The target is a DUF3575 domain-containing protein from Brumimicrobium.

Target sequence: MFKQQLISFLIFIACAFQTNAQLATNNDFNNERLRINKTGMVVLTSWASTNIAVGSIGWAYDKGAMKYFHQMNVFWNIVNLGIAVPGLFQSRKYGKEKISNGKLIEEQYANEQLYLINDGLNIFYIGSGFLLKSIADTYPDNQLRFEGYGNSLILQGGFLLVFDLVQYLRHRNHRKKSNTIFFDQLSLSKSGIGLKYSFK

Starting binder sequence: KKKKDKKDLLFYFAFMVKFGKYLQKKFEKRNNSSGGDESKSNVKSFFQAFLMKLLIIVGMIFPDDNDEEVKYLLFEVFSIFFKVKKI

The predicted pose of the binder on its target:
Amino acid sequence: MFKQQLISFLIFIACAFQTNAQLATNNDFNNERLRINKTGMVVLTSWASTNIAVGSIGWAYDKGAMKYFHQMNVFWNIVNLGIAVPGLFQSRKYGKEKISNGKLIEEQYANEQLYLINDGLNIFYIGSGFLLKSIADTYPDNQLRFEGYGNSLILQGGFLLVFDLVQYLRHRNHRKKSNTIFFDQLSLSKSGIGLKYSFK
Amino acid sequence: KKKKDKKDLLFYFAFMVKFGKYLQKKFEKRNNSSGGDESKSNVKSFFQAFLMKLLIIVGMIFPDDNDEEVKYLLFEVFSIFFKVKKI
Repeated sequence: MFKQQLISFLIFIACAFQTNAQLATNNDFNNERLRINKTGMVVLTSWASTNIAVGSIGWAYDKGAMKYFHQMNVFWNIVNLGIAVPGLFQSRKYGKEKISNGKLIEEQYANEQLYLINDGLNIFYIGSGFLLKSIADTYPDNQLRFEGYGNSLILQGGFLLVFDLVQYLRHRNHRKKSNTIFFDQLSLSKSGIGLKYSFK
Repeated sequence: KKKKDKKDLLFYFAFMVKFGKYLQKKFEKRNNSSGGDESKSNVKSFFQAFLMKLLIIVGMIFPDDNDEEVKYLLFEVFSIFFKVKKI
């Protein structure tokens, strides 16, 4: 019950910060794409930092499976920080770059595909967690470690599953808001003809 | 049962490594046919994070195991990682 309410609240918050697309130049469309990535990286940085802080304390003071749960949360989220912190600065690096119409479409679809493929990998992380828990009794010397790591992989995989899905949907919605005005004309052209605005 | 459970877990991780090789090949084709610096950097970072997470899973589950299958899996992940770095 609480998990469904939390997930719904997180999705609502993400949607509430979504901006409406305007009729846009290539730069306006590209900057919104980068902004969607940046706000996602803020969320991921916050998640990762919280898990490292709480997990470091739990690793130090908790015992049994809970110790190992926090230990895995720490290591897992150090890797997440490795993605998230550089991702915070990509809008500054690429936001002033002049971009062709073909490259604009390419980068938009690349972002969508990256989050979607990443989301498939989160299923494997969750599966690893359940598999570890299912065999924990077979390894009595490592039983609590397998339980703790398994629980961590389920939690961390579950968070990333929701996170990557939300990021995919934000990008898809961004593309669809602009596609009827901007990219329908471009996607019909195979000769590399420049983008034309459709006006009523 | 213990041998079977270990074999099942290692098979599962071997499948994840093979899936990683598939993603590497798919992303190499994308980089070769098109790709700005942003797309190539993002794909590389994503794939490196995936490999680091695999190393964490395999390494932390079997930390003191001299099993040749565990060593082989870790070697394969490192091999993929260095191939990605070259790209």

All structures and binding effects described here are predicted by computation, and none has been measured.

The first mutant, L9N/K53W, is predicted to diminish binding severely. In the starting binder, Leu9 on helix 1 rests against target Leu131, while Lys53 on helix 2 lies along target Trp76, Val79 and Tyr125 and hydrogen-bonds to Asn80. The mutant cannot be placed reliably on the target. A polar amide at 9 or a bulky ring at 53 could be responsible. The starting binder remains the parent sequence.

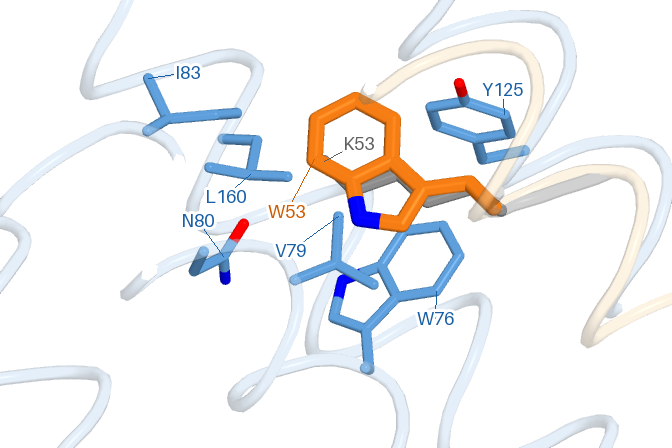
K53W near target Trp76, Val79, Asn80 and Tyr125, with the old side chain gray, the new one orange and target residues blue. In every panel, a dashed line is a polar contact in that particular model; the text follows the consensus of the predictions, so the two can differ.

S39P/F50H is also predicted to diminish binding. On helix 2, Phe50 meets target Leu121 and Tyr125; histidine keeps both and adds hydrogen bonds to Asn118 and Tyr125, which may not repay the cost of burying a polar ring. Pro39 loses serine's faint contacts and may distort the helix, since neighboring Glu38 loses its salt bridge to target Arg33.

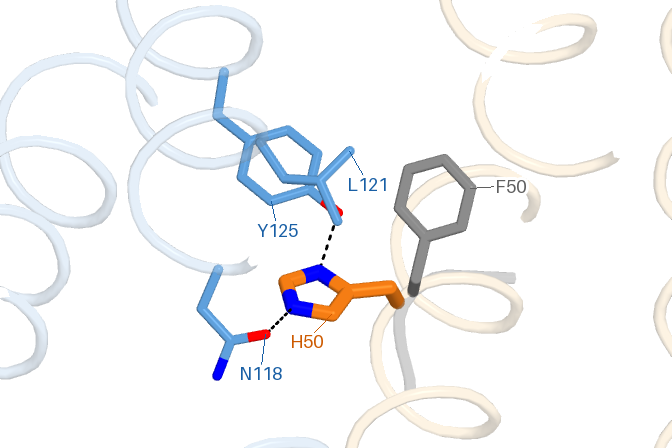
F50H beside target Asn118, Leu121 and Tyr125.

With R30K/S34G, predicted binding is essentially unchanged. Arg30 on helix 1 hydrogen-bonds to target Gln113, whereas lysine simply leans against it. Loop position 34 only grazes the target as either serine or glycine. Neither mutation is kept.

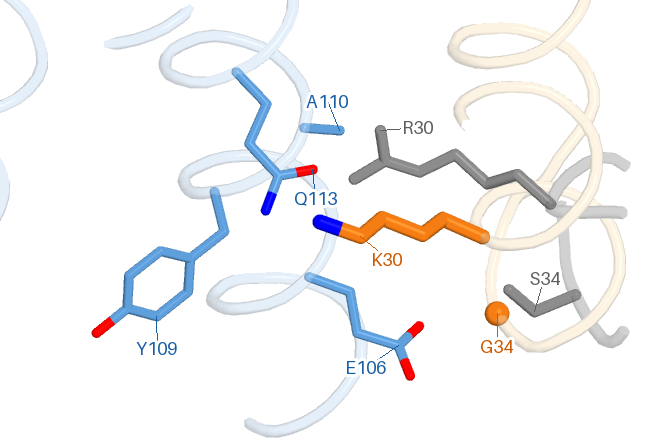
R30K/S34G with target Glu106, Tyr109, Ala110 and Gln113.

F19Y/D37L is predicted to leave binding much as it is, and the parent sequence stands. Either aromatic ring at position 19 of helix 1 covers target Leu121 and Phe124. Position 37 on helix 2 merely brushes target Tyr94 before and after.

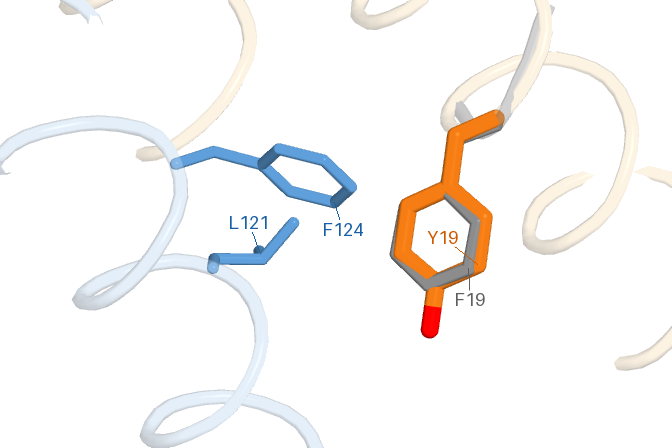
F19Y against target Leu121 and Phe124.

The mutant K2E/R30K is likewise predicted to be neutral and is set aside. Despite the charge reversal, Glu2 on helix 1 retains lysine's contacts with target Thr138 and Tyr139, including a backbone hydrogen bond that needs no particular side chain. Here Lys30 preserves the hydrogen bond to target Gln113.

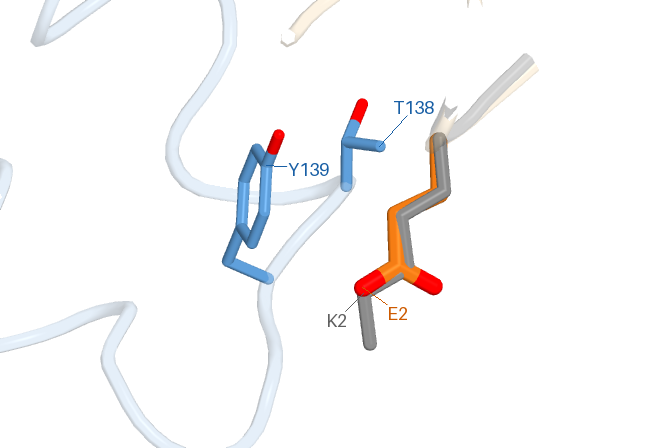
K2E next to target Thr138 and Tyr139.

Together, M16S/S39G/I56V/P63L are predicted to diminish binding. Ser16 on helix 1 keeps target Phe124 but loses Tyr125, and Val56 on helix 2 keeps target Phe75 but loses Met72. Loop residue 63 leaves target Arg145, while position 39 stays marginal. Reduced hydrophobic coverage is a plausible cause, though no single mutation can be blamed.

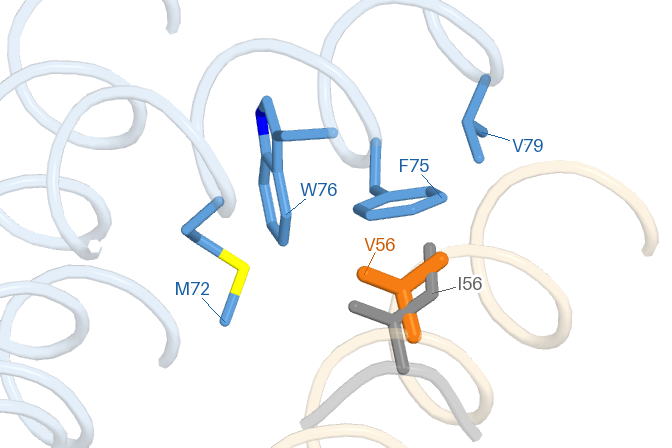
I56V among target Met72, Phe75, Trp76 and Val79.

Diminished binding is also the prediction for K6E/E38A. Position 6 on helix 1 retains its backbone hydrogen bond to target Tyr139. On helix 2, Ala38 still touches target Tyr94 but cannot replace glutamate's salt bridge to target Arg33. That loss may outweigh any relief from repulsion by target Glu107.

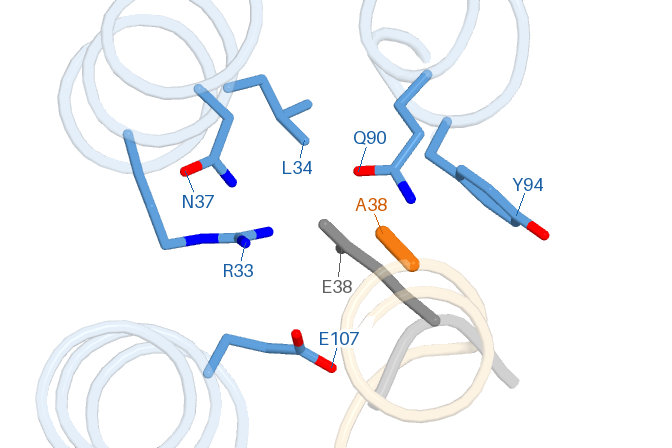
E38A with target Arg33, Tyr94 and Glu107.

K2Q/F15V is predicted to boost binding and becomes the parent sequence. Gln2 stays against target Thr138 and Tyr139, and a hydrogen bond to the Thr138 backbone replaces the one to Tyr139. Farther along helix 1, the smaller Val15 gives up phenylalanine's contact with target Phe124. The neutral amide may suit this site, but the contacts do not clearly explain the gain.

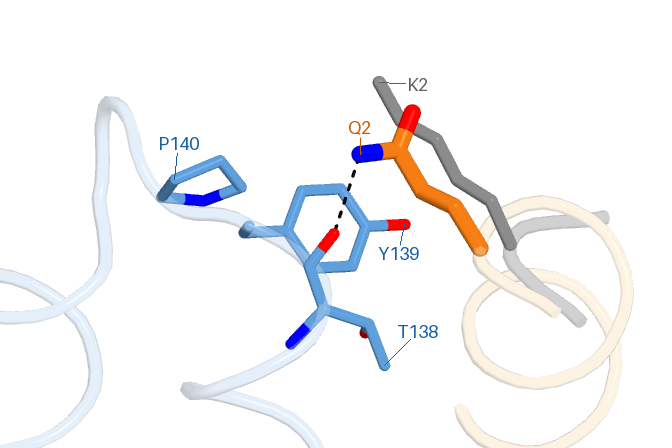
K2Q beside target Thr138, Tyr139 and Pro140.

On this background, E38R/I61L is predicted to diminish binding. Arg38 pairs with target Glu97 and abandons Arg33 and Tyr94. At the far end of helix 2, Leu61 retains isoleucine's contacts with target Leu132 and Phe146 but loses the backbone hydrogen bond to Arg145. The result again suggests that the Arg33 salt bridge matters, although neither mutation at 38 is tested alone.

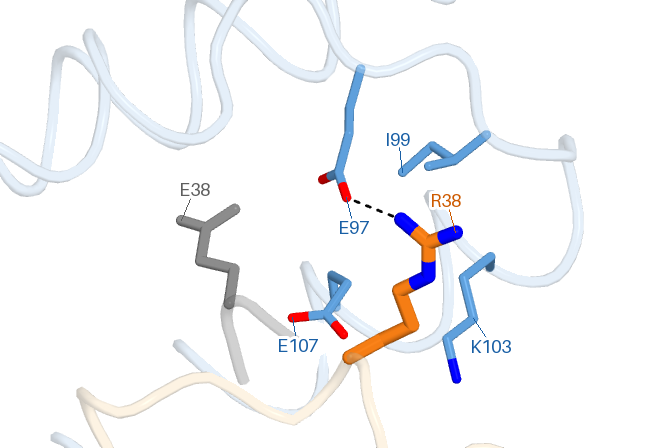
E38R near target Glu97, Lys103 and Glu107, with the old binder laid onto the new pose.

The pair G36S/A49S is predicted to boost binding, and both mutations join the parent sequence. Loop residue Gly36 only skims the target, whereas serine hydrogen-bonds to target Glu107. On helix 2, Ser49 sits against target Ile83 as alanine does. Elsewhere, binder Tyr12 and Val15 gain contact with target Phe124, though binder Phe50 loses target Tyr125. The new hydrogen bond is a reasonable but unproven explanation.

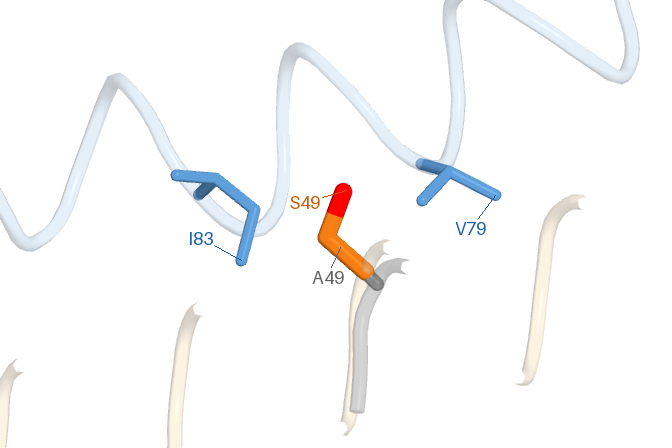
A49S next to target Val79 and Ile83.

No appreciable change in binding is predicted for K1N/I56F, which is not retained. At the binder's N terminus, asparagine loses lysine's contact with target Thr138. Phe56 keeps target Phe75 and trades Met72 for Val79, perhaps an even exchange of hydrophobic surface.

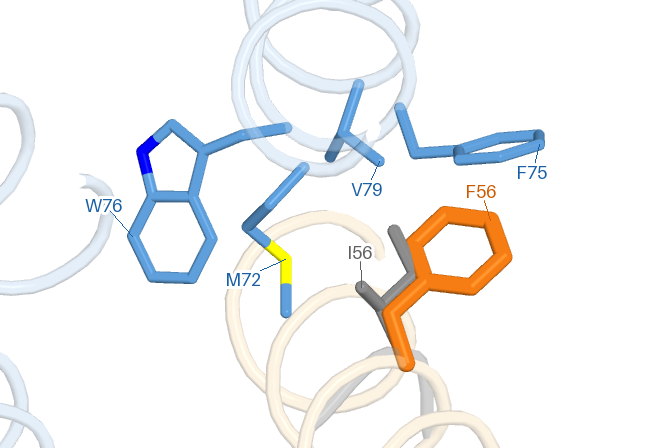
I56F among target Met72, Phe75, Trp76 and Val79.

S45Y/F46Y/S49M/P63Y is predicted to diminish binding. On helix 2, Tyr45 newly reaches target Gly82 and Pro86, and Met49 adds target Val79 and Gly82; in the loop, Tyr63 settles on target Arg145. However, Phe46 spans target Leu114, Ile117, Asn118 and Leu121, and tyrosine keeps only Leu114 while picking up Ile83. Added bulk nearby apparently cannot make up for uncovering this patch.

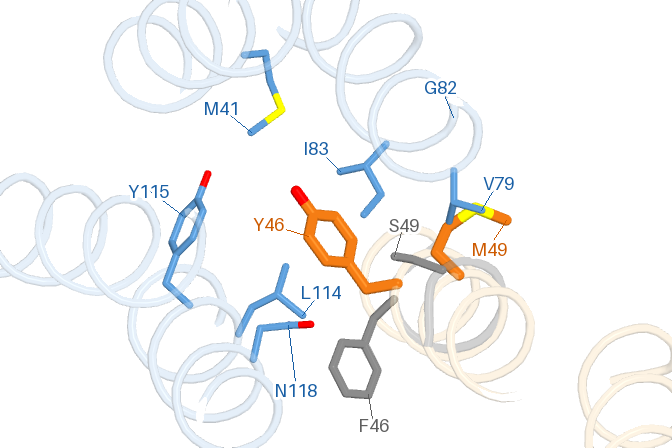
F46Y/S49M with target Val79, Gly82, Ile83, Leu114 and Asn118.

For K6F/F46S, the prediction is sharply diminished binding. Phe6 engages target Tyr139 more closely than lysine does. Ser46 touches target Leu114 and hydrogen-bonds to Asn118, but no longer reaches Ile117 or Leu121, and binder Phe27 and Arg30 also lose contacts. Both replacements of Phe46 thus vacate the same hydrophobic surface, suggesting that covering it is important.

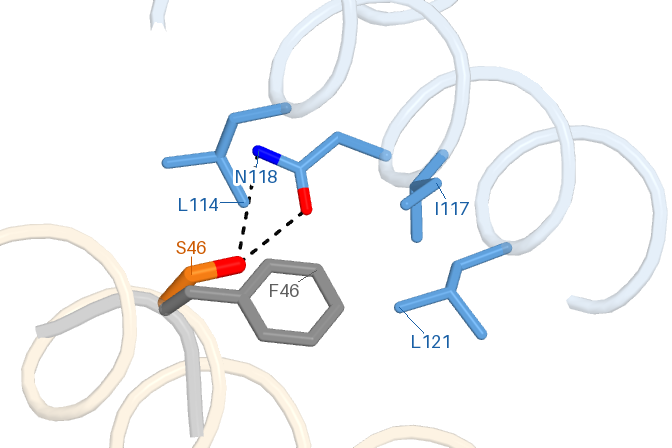
F46S facing target Leu114, Ile117, Asn118 and Leu121.

S45A/I57L/P63Q/F82K is predicted to boost binding and is adopted as the parent sequence. Leu57 on helix 2 meets the same target residues as isoleucine: Trp76, Tyr125 and Leu153. Gln63 lies against target Arg145, which proline only grazes. Ala45 remains peripheral, and position 82 on helix 3 has no lasting target contact in either form. Alanine and leucine favor helices more than the residues they replace, which may help, but the contributions cannot be separated.

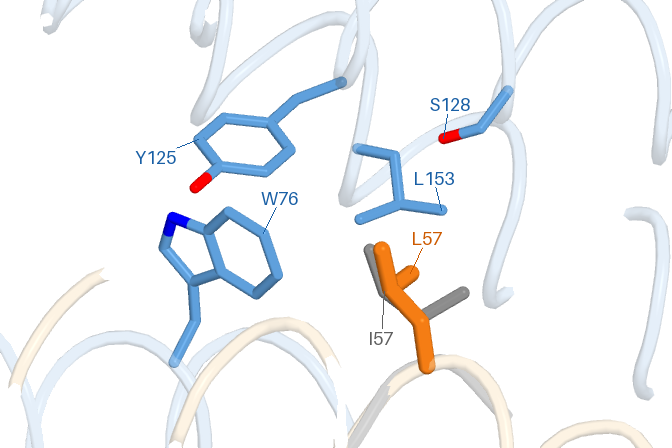
I57L with target Trp76, Tyr125, Ser128 and Leu153.

K1V/I56M is predicted to diminish binding and is discarded. Val1 makes firmer contact with target Thr138, but binder Gln2 stops resting against that residue. Met56 keeps target Phe75 and exchanges Met72 for Trp76. Because the neutral mutant containing Phe56 also loses Met72, that loss alone does not explain the result.

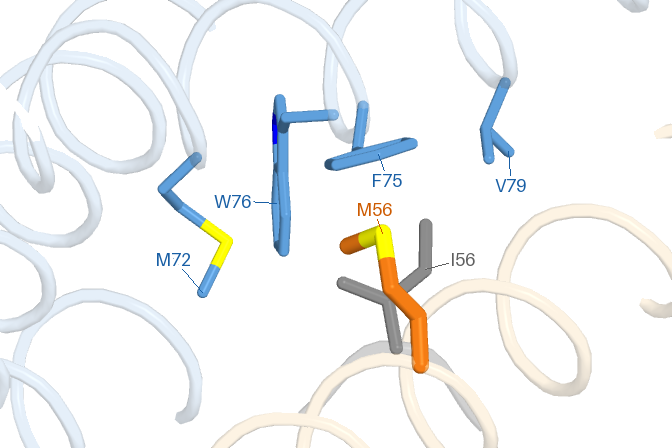
I56M among target Met72, Phe75, Trp76 and Val79.

The best design carries K2Q/F15V/G36S/S45A/A49S/I57L/P63Q/F82K. It is predicted to bind far better than the starting binder, with a confidently modelled interface.

Final binder sequence: KQKKDKKDLLFYFAVMVKFGKYLQKKFEKRNNSSGSDESKSNVKAFFQSFLMKLLILVGMIFQDDNDEEVKYLLFEVFSIFKKVKKI

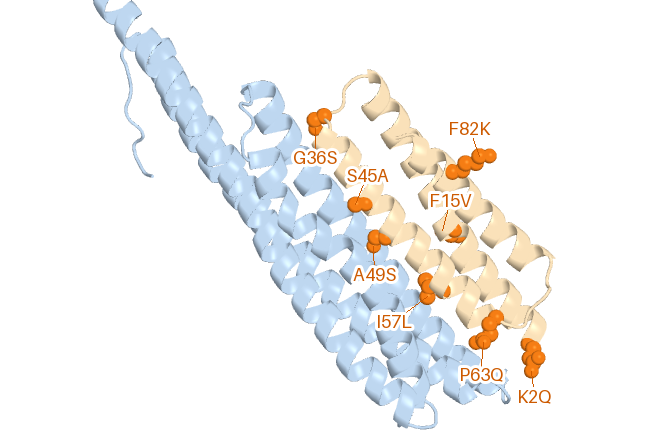
The final complex, with the target pale blue, the binder pale orange and side chains that differ from the start as orange spheres.

The predictions favor a binder that lays two largely hydrophobic helical faces across the target's helices. On helix 1, Leu9, Tyr12, Met16, Phe19, Leu23 and Phe27 cover the target from Leu114 to Leu131. On helix 2, phenylalanine at 46 covers the patch around target Ile117 and Leu121, with Phe50 alongside. Lys53 offers both a long nonpolar stem and a hydrogen bond to target Asn80, and nonpolar side chains at 56, 57, 60 and 61 meet the surface around target Phe75, Trp76 and Phe146.

Around this core, the favored residues are polar: glutamine at 2 by target Thr138, serine at 36 for target Glu107, glutamate at 38 for target Arg33, and glutamine at 63 by target Arg145. Binder positions 19 and 30 tolerate conservative mutations. Since every mutant combines changes, individual preferences remain inferences, but the predictions argue against small or hydroxyl-bearing residues at 46, removal of the acid at 38, polar replacements at 9, 16 or 50, proline at 39, and tryptophan at 53.